The target is a plasmid stabilization system protein from Maricaulaceae.

Target sequence: MRIELSTRAAADLRNLYLQGAEDFGILQAENYLATLEDSLRLIGEFPYAGTAGNSTDPTLRAYSVKSHRILYRIRDGSVPLIIRILHARQLPPELA

Starting nanobody, numbered sequentially along the chain: QVQLVETGGGLVQPGGSLKLSCAASGSSFKILFMGWYRQAPGKQRELVATMTSGGLILSEDSVKGRFTISRDNAKNTVYLQMNSLKPEDTAVYYCNAIVRRSRASEYWGQGTQVTVSS

A model of the two together, with the target as the first chain:
């Protein structure tokens, strides 16, 4: 496994799927879940693929996928830690 | 309907190991998330580890390095290998799955007791 998800990010992903299935139907929700999974794997392979926001912490990055942002941390000697998966309007401006 | 059946709980000494299994059965379903939660007396149910249909593993920090989740897709079964068990791991362990049939639904097993005592 080339990435780790925090407990909060795991909940974000599950809730995103459940809400998407309710709002847009199961086919679209499953396609979006697969897209998010592909983006998460890409971050594991290329940890610098996301952008550093306005944060002074150089390890903190965000990766844009559709209407969501994957907030993650690059960790020395370890795989990236996925902190949150949030809708774009949920992120603070300094991380958008 | 989908049914989740857990096995493998029991009493173990600190430092010991257990392997939990959860099999999903039913007709015409696809598992999107499957894994384990636990609930200790007086505490809220918390995520232990879950795995997506794509093979992504989501686990709680306090069990990382000690617990390993794995899956046998042919059997619709998820496993939790628990090593270096501590008294704090004492809880009822519940299998959980998010499953798609005509709709997406969440299912829970009945739970299996894990007791770690000195």
């Amino acid at each position: 496994m080339r990435i780790e998800l925090s407990t909060r990010a795991a909940a974000d992903l599950r809730n995103l799927y459940l809400q998407g299935a309710e709002d847009f139907g199961i086919l679209q929700a499953e396609n979006y879940l697969a897209t998010l999974e592909d983006s998460l794997r890409l971050i594991g392979e290329f940890p610098y693929a996301g952008t550093a926001g306005n944060s002074t912490d150089p390890t903190l990055r965000a990766y844009s996928v559709k209407s969501h942002r994957i907030l993650y941390r690059i960790r020395d000697g370890s795989v990236p830690l996925i902190i949150r998966i949030l809708h774009a309007r949920q992120l603070p401006p300094e991380l958008a | 309907q989908v049914q989740l059946v857990e096995t493998g709980g029991g009493l173990v000494q600190p430092g010991g190991s257990l392997k939990l299994s959860c099999a999903a059965s039913g007709s015409s379903f696809k598992i999107l998330f499957m894994g384990w939660y636990r609930q200790a007396p007086g505490k809220q149910r918390e995520l232990v580890a879950t795995m997506t249909s794509g093979g992504l593993i989501l686990s709680e920090d306090s069990v990382k390095g000690r617990f390993t989740i794995s899956r046998d897709n042919a059997k619709n079964t998820v496993y939790l290998q628990m090593n270096s068990l501590k008294p704090e791991d004492t809880a009822v362990y519940y299998c959980n799955a998010i499953v798609r049939r005509s709709r997406a639904s969440e299912y829970w097993g009945q739970g299996t007791q894990v007791t770690v005592s000195s």

All structures and binding effects described here are predicted by computation, and none has been measured in a laboratory.

## Variant 1: Ile57 to Trp

The binder's Ile57, in CDR2, only grazes the target's Met1 and Leu5. With Trp here, the binder is predicted to be a weaker hit than the reference (the best design so far), so Ile stays. The indole rests on Met1, and binder Arg103 gains a salt bridge to target Glu22. These gains do not explain the decline.

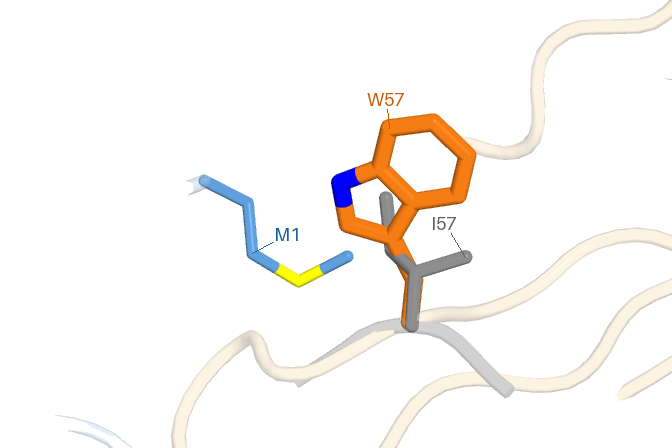
Ile57 to Trp beside target Met1, with the old side chain gray, the new one orange and target residues blue. Dashes in these pictures mark polar contacts in a single prediction; the description keeps to bonds found in a majority of the models.

## Variant 2: Gly54 to Arg

Binder Gly54, in CDR2, makes a backbone hydrogen bond to target Arg41. By the model's reckoning, the Arg variant is a stronger binder, and it becomes the reference. Arg54 keeps that bond, lies against the target's Ala34 and Glu37, hydrogen-bonds to the Ala34 backbone and forms a salt bridge with Asp38. Reaching this acidic stretch of helix probably outweighs repulsion from nearby Arg41.

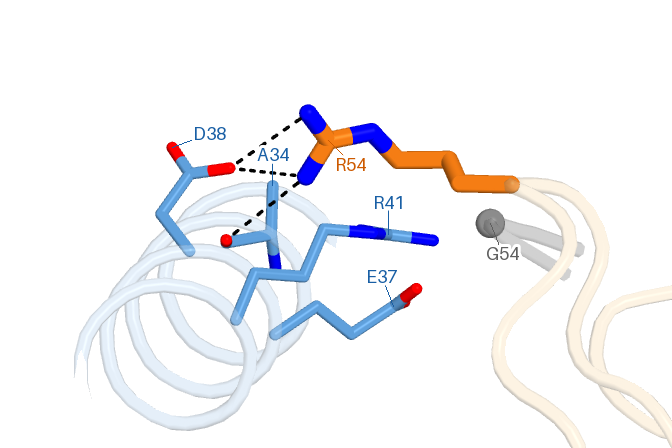
Gly54 to Arg with target Ala34, Glu37, Asp38 and Arg41.

## Variant 3: Leu32 to Ile

In CDR1, binder Leu32 sits against target Tyr17 and Glu30. Our model suggests that Ile enhances recognition of the target, and the mutation is carried forward. Its partners are unchanged, so the contacts offer no explanation, though branching nearer the backbone may improve the fit.

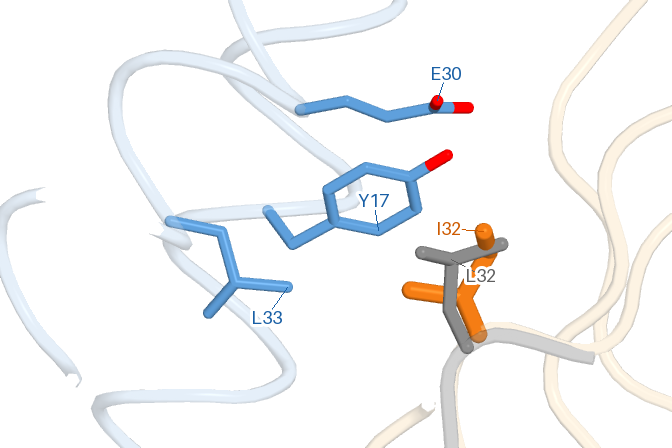
Leu32 to Ile with target Tyr17, Glu30 and Leu33.

## Variant 4: Positions 32, 33, 100 and 104

The binder takes Ile32 to Gln, Phe33 to Tyr, Arg100 to His and Ala104 to Gln together. Ile32, Phe33 and Ala104 all touch target Tyr17, and Phe33 also meets Leu13, Arg14 and Leu33. Arg100 contacts target Ile26 and pairs with Glu30.

The computed verdict is strongly destabilizing for binding, and the reference stands. The model cannot place this binder reliably. Added polarity around Tyr17 is a plausible cause, but no single mutation can be blamed.

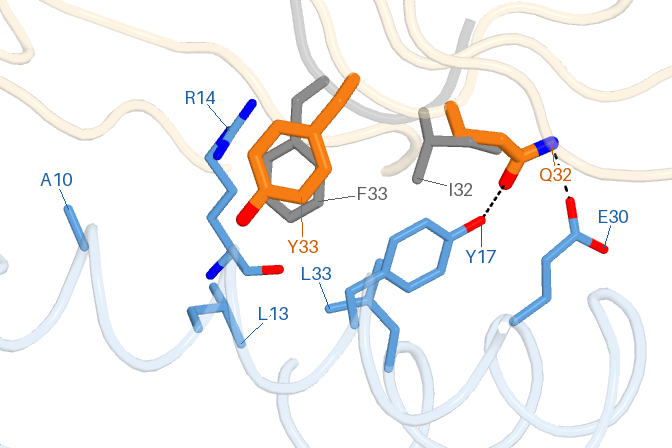
Phe33 to Tyr and Ile32 to Gln near target Leu13, Arg14, Tyr17, Glu30 and Leu33.

## Variant 5: Ile32 to Tyr

Binder Ile32 contacts target Tyr17 and Glu30. The Tyr variant is predicted to be a much weaker hit and is dropped. It keeps both partners and even adds a hydrogen bond to Glu30, so the ring may simply be too bulky for a site that accommodates Leu and Ile.

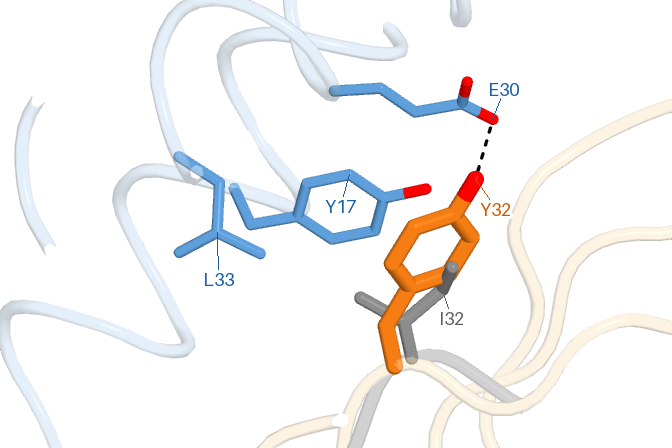
Ile32 to Tyr with target Tyr17, Glu30 and Leu33.

## Variant 6: Ser102 to Asp

Binder Ser102, in CDR3, brushes target Ile26. The model reckons the Asp variant about as good a binder as the reference, which is retained. Asp102 finds no lasting partner, and neighboring Arg103 loses its salt bridge to target Glu22. Neither contact seems to matter much.

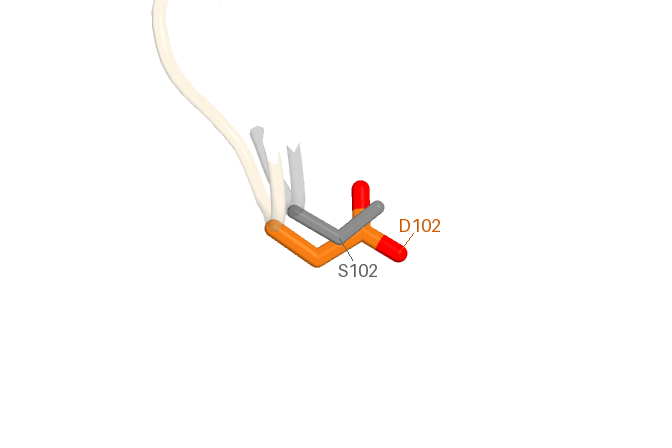
Ser102 to Asp, with no target residue near enough to draw.

## Variant 7: Leu58 to Val

In CDR2, binder Leu58 rests on target Leu5 and Ala10. Our model suggests that Val has little effect on recognition, so Leu stays. Val reaches both partners, while the binder's Leu47 and Leu56 pick up target Thr7 and Leu5, respectively. A smaller nonpolar side chain apparently suffices.

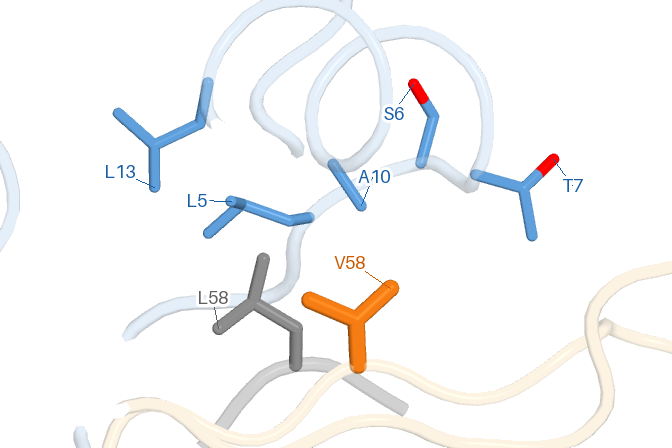
Leu58 to Val with target Leu5, Ser6, Thr7, Ala10 and Leu13.

## Variant 8: Phe33 to Glu

The binder's Phe33, in CDR1, nestles among target Leu13, Arg14, Tyr17 and Leu33. Glu is computed to be strongly destabilizing for binding and is rejected. It forms a salt bridge with Arg14 but gives up all the ring's packing. One ion pair probably cannot repay that loss and the cost of placing a charge in a largely hydrophobic patch.

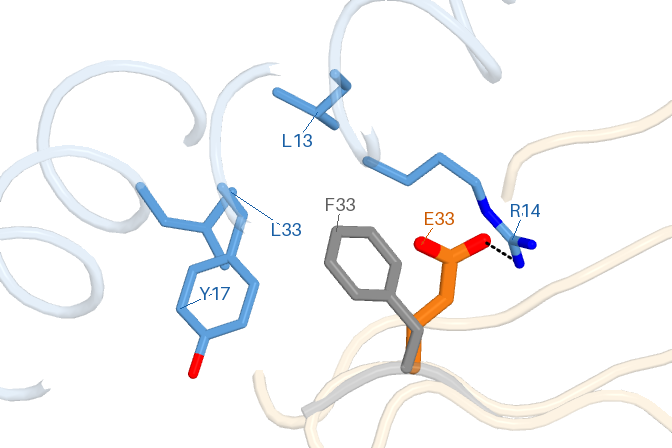
Phe33 to Glu with target Leu13, Arg14, Tyr17 and Leu33.

## Variant 9: Thr52 to Arg

Binder Thr52, in CDR2, lies against target Glu37 and hydrogen-bonds to it. With Arg, the binder is a weaker predicted hit, and Thr stays. Arg52 reaches target Leu33 and forms a salt bridge with Glu37, but binder Arg54 loses its packing against Ala34. The long side chain may crowd the site.

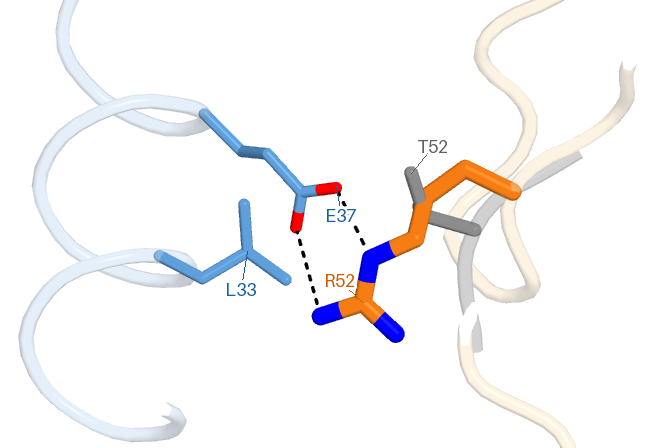
Thr52 to Arg with target Leu33 and Glu37.

## Variant 10: Positions 33, 50, 54 and 102

This variant combines Phe33 to Asn, Thr50 to His, Arg54 to Ser and Ser102 to Lys. Binder Phe33 covers the patch around target Tyr17, and Arg54 engages Ala34, Glu37, Asp38 and Arg41. Thr50 and Ser102 only skim target Arg14 and Ile26, respectively.

By the model's reckoning, this is a far weaker binder, and it is discarded. No trustworthy pose emerges. Losing Phe33 and Arg54 fits the earlier results as a cause, although the mutations' effects cannot be separated.

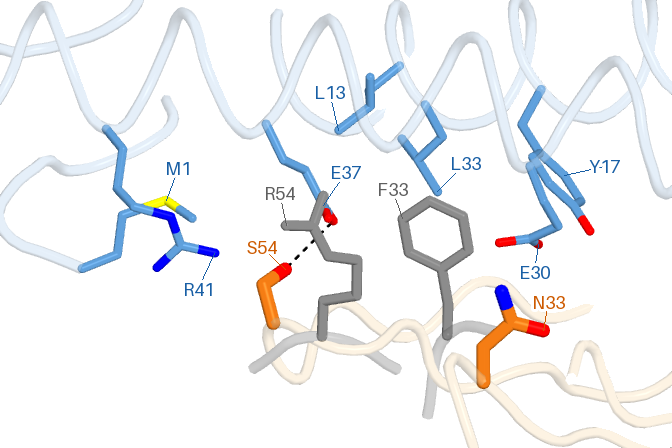
Arg54 to Ser and Phe33 to Asn near target Leu13, Tyr17, Leu33, Glu37 and Arg41.

## Variant 11: Leu56 to Ile

In CDR2, binder Leu56 contacts target Ile3 and Glu37. Our model suggests that Ile leaves recognition about the same, and it is not adopted. Ile56 keeps Glu37 and trades Ile3 for Met1, Leu40 and Arg41. This surface seems to accept either aliphatic shape.

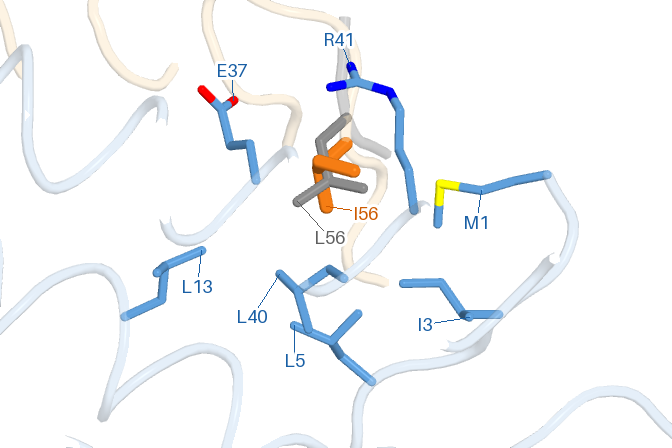
Leu56 to Ile with target Met1, Ile3, Glu37, Leu40 and Arg41.

## Variant 12: Ser102 to Arg

Binder Ser102 has only its glancing contact with target Ile26. The computed verdict on Arg is neutral for binding, so Ser remains. Arg102 also just skims Ile26. Since either charge is tolerated, this position probably faces mostly solvent.

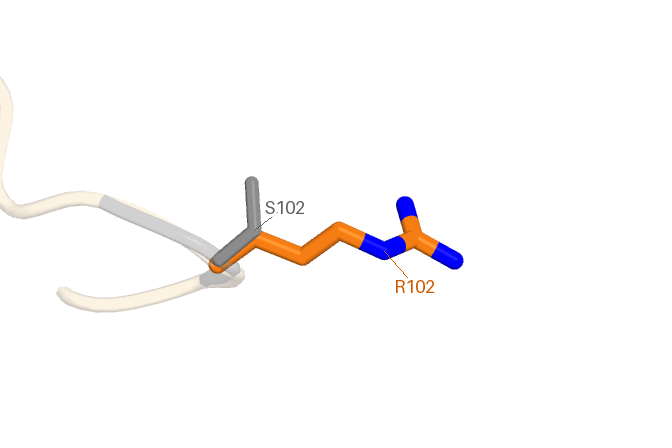
Ser102 to Arg, with no target residue within drawing range.

## Variant 13: Ile57 to Val

Binder Ile57 lightly touches target Met1. The Val variant is predicted to be a comparable hit, and the reference is unchanged. Val57 settles against Met1, as Trp did, suggesting that this contact alone is worth little.

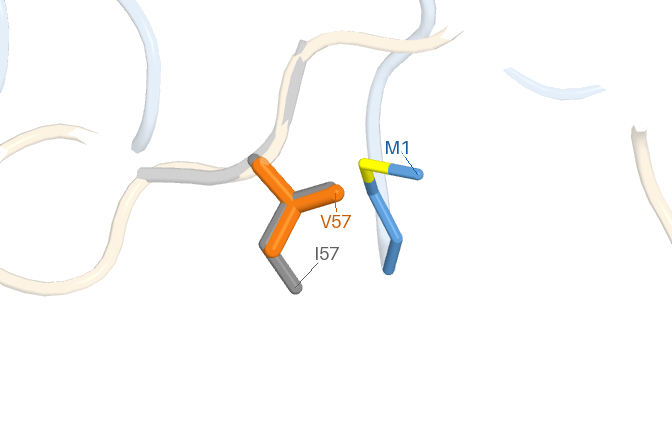
Ile57 to Val beside target Met1.

## Variant 14: Thr52 to His

Binder Thr52 offers packing and a hydrogen bond to target Glu37. The model reckons the His variant a much weaker binder, and it is set aside. His52 preserves both interactions and adds target Leu33. As with Arg, a bulky polar group may fit poorly here despite finding a partner.

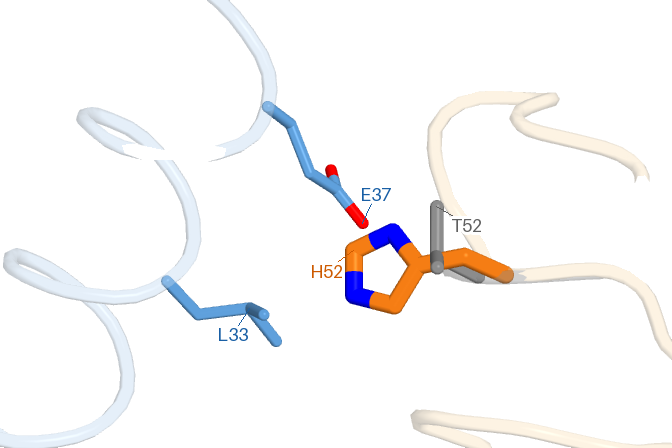
Thr52 to His with target Leu33 and Glu37.

## Variant 15: Leu58 to Glu

Binder Leu58 covers target Leu5 and Ala10. Our model suggests that Glu hinders recognition, so Leu is kept. Glu58 holds on to Leu5 but loses Ala10. Given that Val was tolerated, the likely problem is a charge against a nonpolar surface.

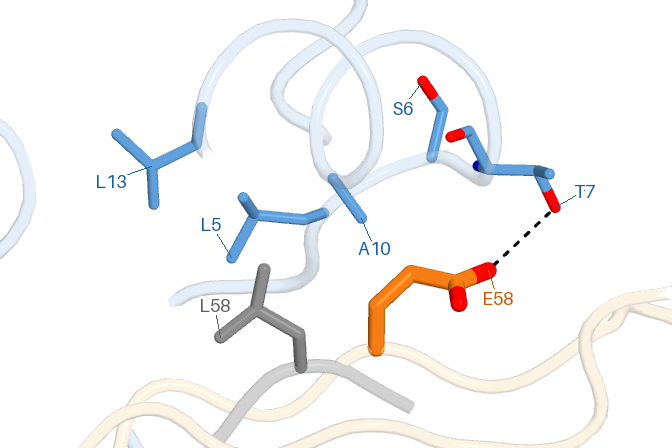
Leu58 to Glu with target Leu5, Ser6, Thr7, Ala10 and Leu13.

## Variant 16: Positions 52, 53, 57 and 59

CDR2 receives Thr52 to Ile, Ser53 to Met, Ile57 to Trp and Ser59 to Val. Binder Thr52 hydrogen-bonds to target Glu37, while Ser53 has no consistent partner. Ile57 grazes target Met1, and Ser59 grazes Glu4 and Leu5.

The computed verdict is stabilizing for binding, and all four enter the reference. Ile52 lies against target Leu33 and Glu37, and Met53 spreads over Glu30, Leu33 and Ala34. Trp57 meets Met1, while Val59 makes no steady contact. The backbones of binder Arg54 and Leu56 now hydrogen-bond to Glu37, perhaps replacing the lost Thr hydroxyl.

Broader nonpolar coverage of the helix may explain the gain, but no mutation can be credited individually. Trp57 alone was unfavorable in the starting design.

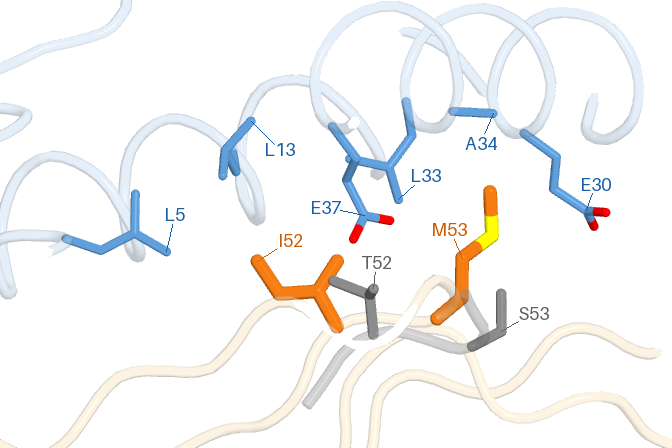
Thr52 to Ile and Ser53 to Met near target Glu30, Leu33, Ala34 and Glu37.

## Variant 17: Ile52 to Val

Binder Ile52 presses against target Leu33 and Glu37. With Val, the binder is predicted to be a weaker hit, and Ile stays. Val52 loses both partners and only brushes target Leu5, Ala10 and Leu13. Ile's extra carbon probably provides the reach to the helix.

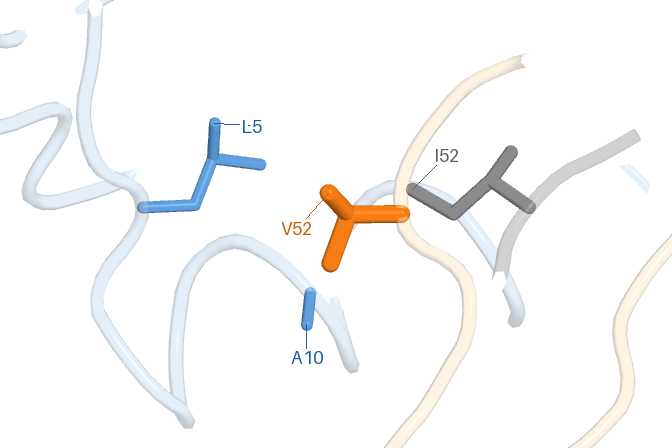
Ile52 to Val near target Leu5 and Ala10, with the old binder superimposed on the new pose.

## Variant 18: Arg100 to Thr

In CDR3, binder Arg100 contacts target Ile26 and Glu30, forming a salt bridge with the latter. By the model's reckoning, the Thr variant binds about as well as the reference, which stands. Thr100 touches target Tyr17 and Ile26, and binder Lys30 gains packing against Glu30. These contacts may offset the lost bridge.

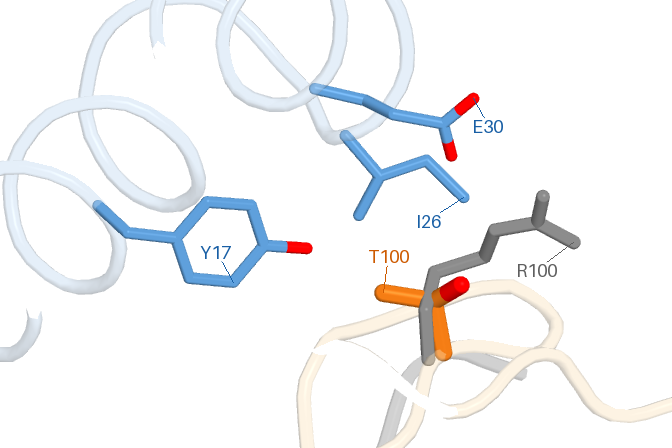
Arg100 to Thr with target Tyr17, Ile26 and Glu30.

## The resulting design

The best design is variant 16, which carries Leu32 to Ile, Thr52 to Ile, Ser53 to Met, Gly54 to Arg, Ile57 to Trp and Ser59 to Val. It is predicted to bind far better than the starting nanobody, with a confidently modelled interface.

Final sequence: QVQLVETGGGLVQPGGSLKLSCAASGSSFKIIFMGWYRQAPGKQRELVATMIMRGLWLVEDSVKGRFTISRDNAKNTVYLQMNSLKPEDTAVYYCNAIVRRSRASEYWGQGTQVTVSS

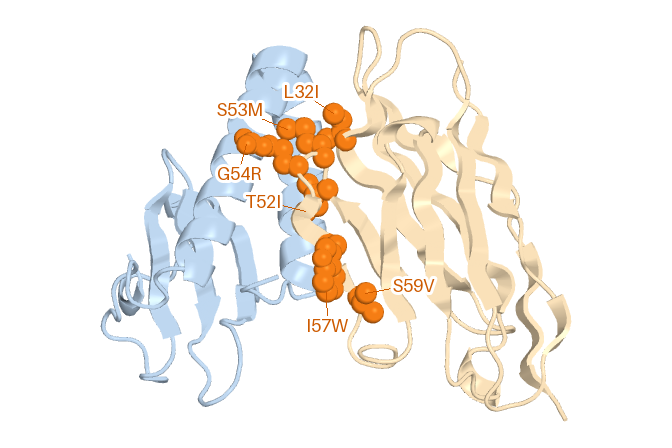
The final complex, with the target pale blue, the binder pale orange and side chains that differ from the start as orange spheres.

## What this target wants

The predictions favor nonpolar coverage of the target's helices, with Phe at binder position 33 against Leu13, Arg14, Tyr17 and Leu33, and Ile at 32 beside it. They favor Ile at 52 against target Leu33 and Glu37, and Arg at 54 toward Asp38. Met53 extends the coverage, though it was never tested alone.

Binder positions 56 and 58 suit aliphatic side chains, while 102 tolerates either charge and 100 accepts Thr. In the final model, the binder's Lys30, Lys64 and Glu106 also pair with target Glu30, Glu4 and Arg14, respectively, but these were never varied.

The predictions argue against Glu at 33 or 58, Tyr at 32, and Arg, His or the shorter Val at 52. At 32, 33 and 52, a hydrogen bond or salt bridge does not appear to make up for a poor fit.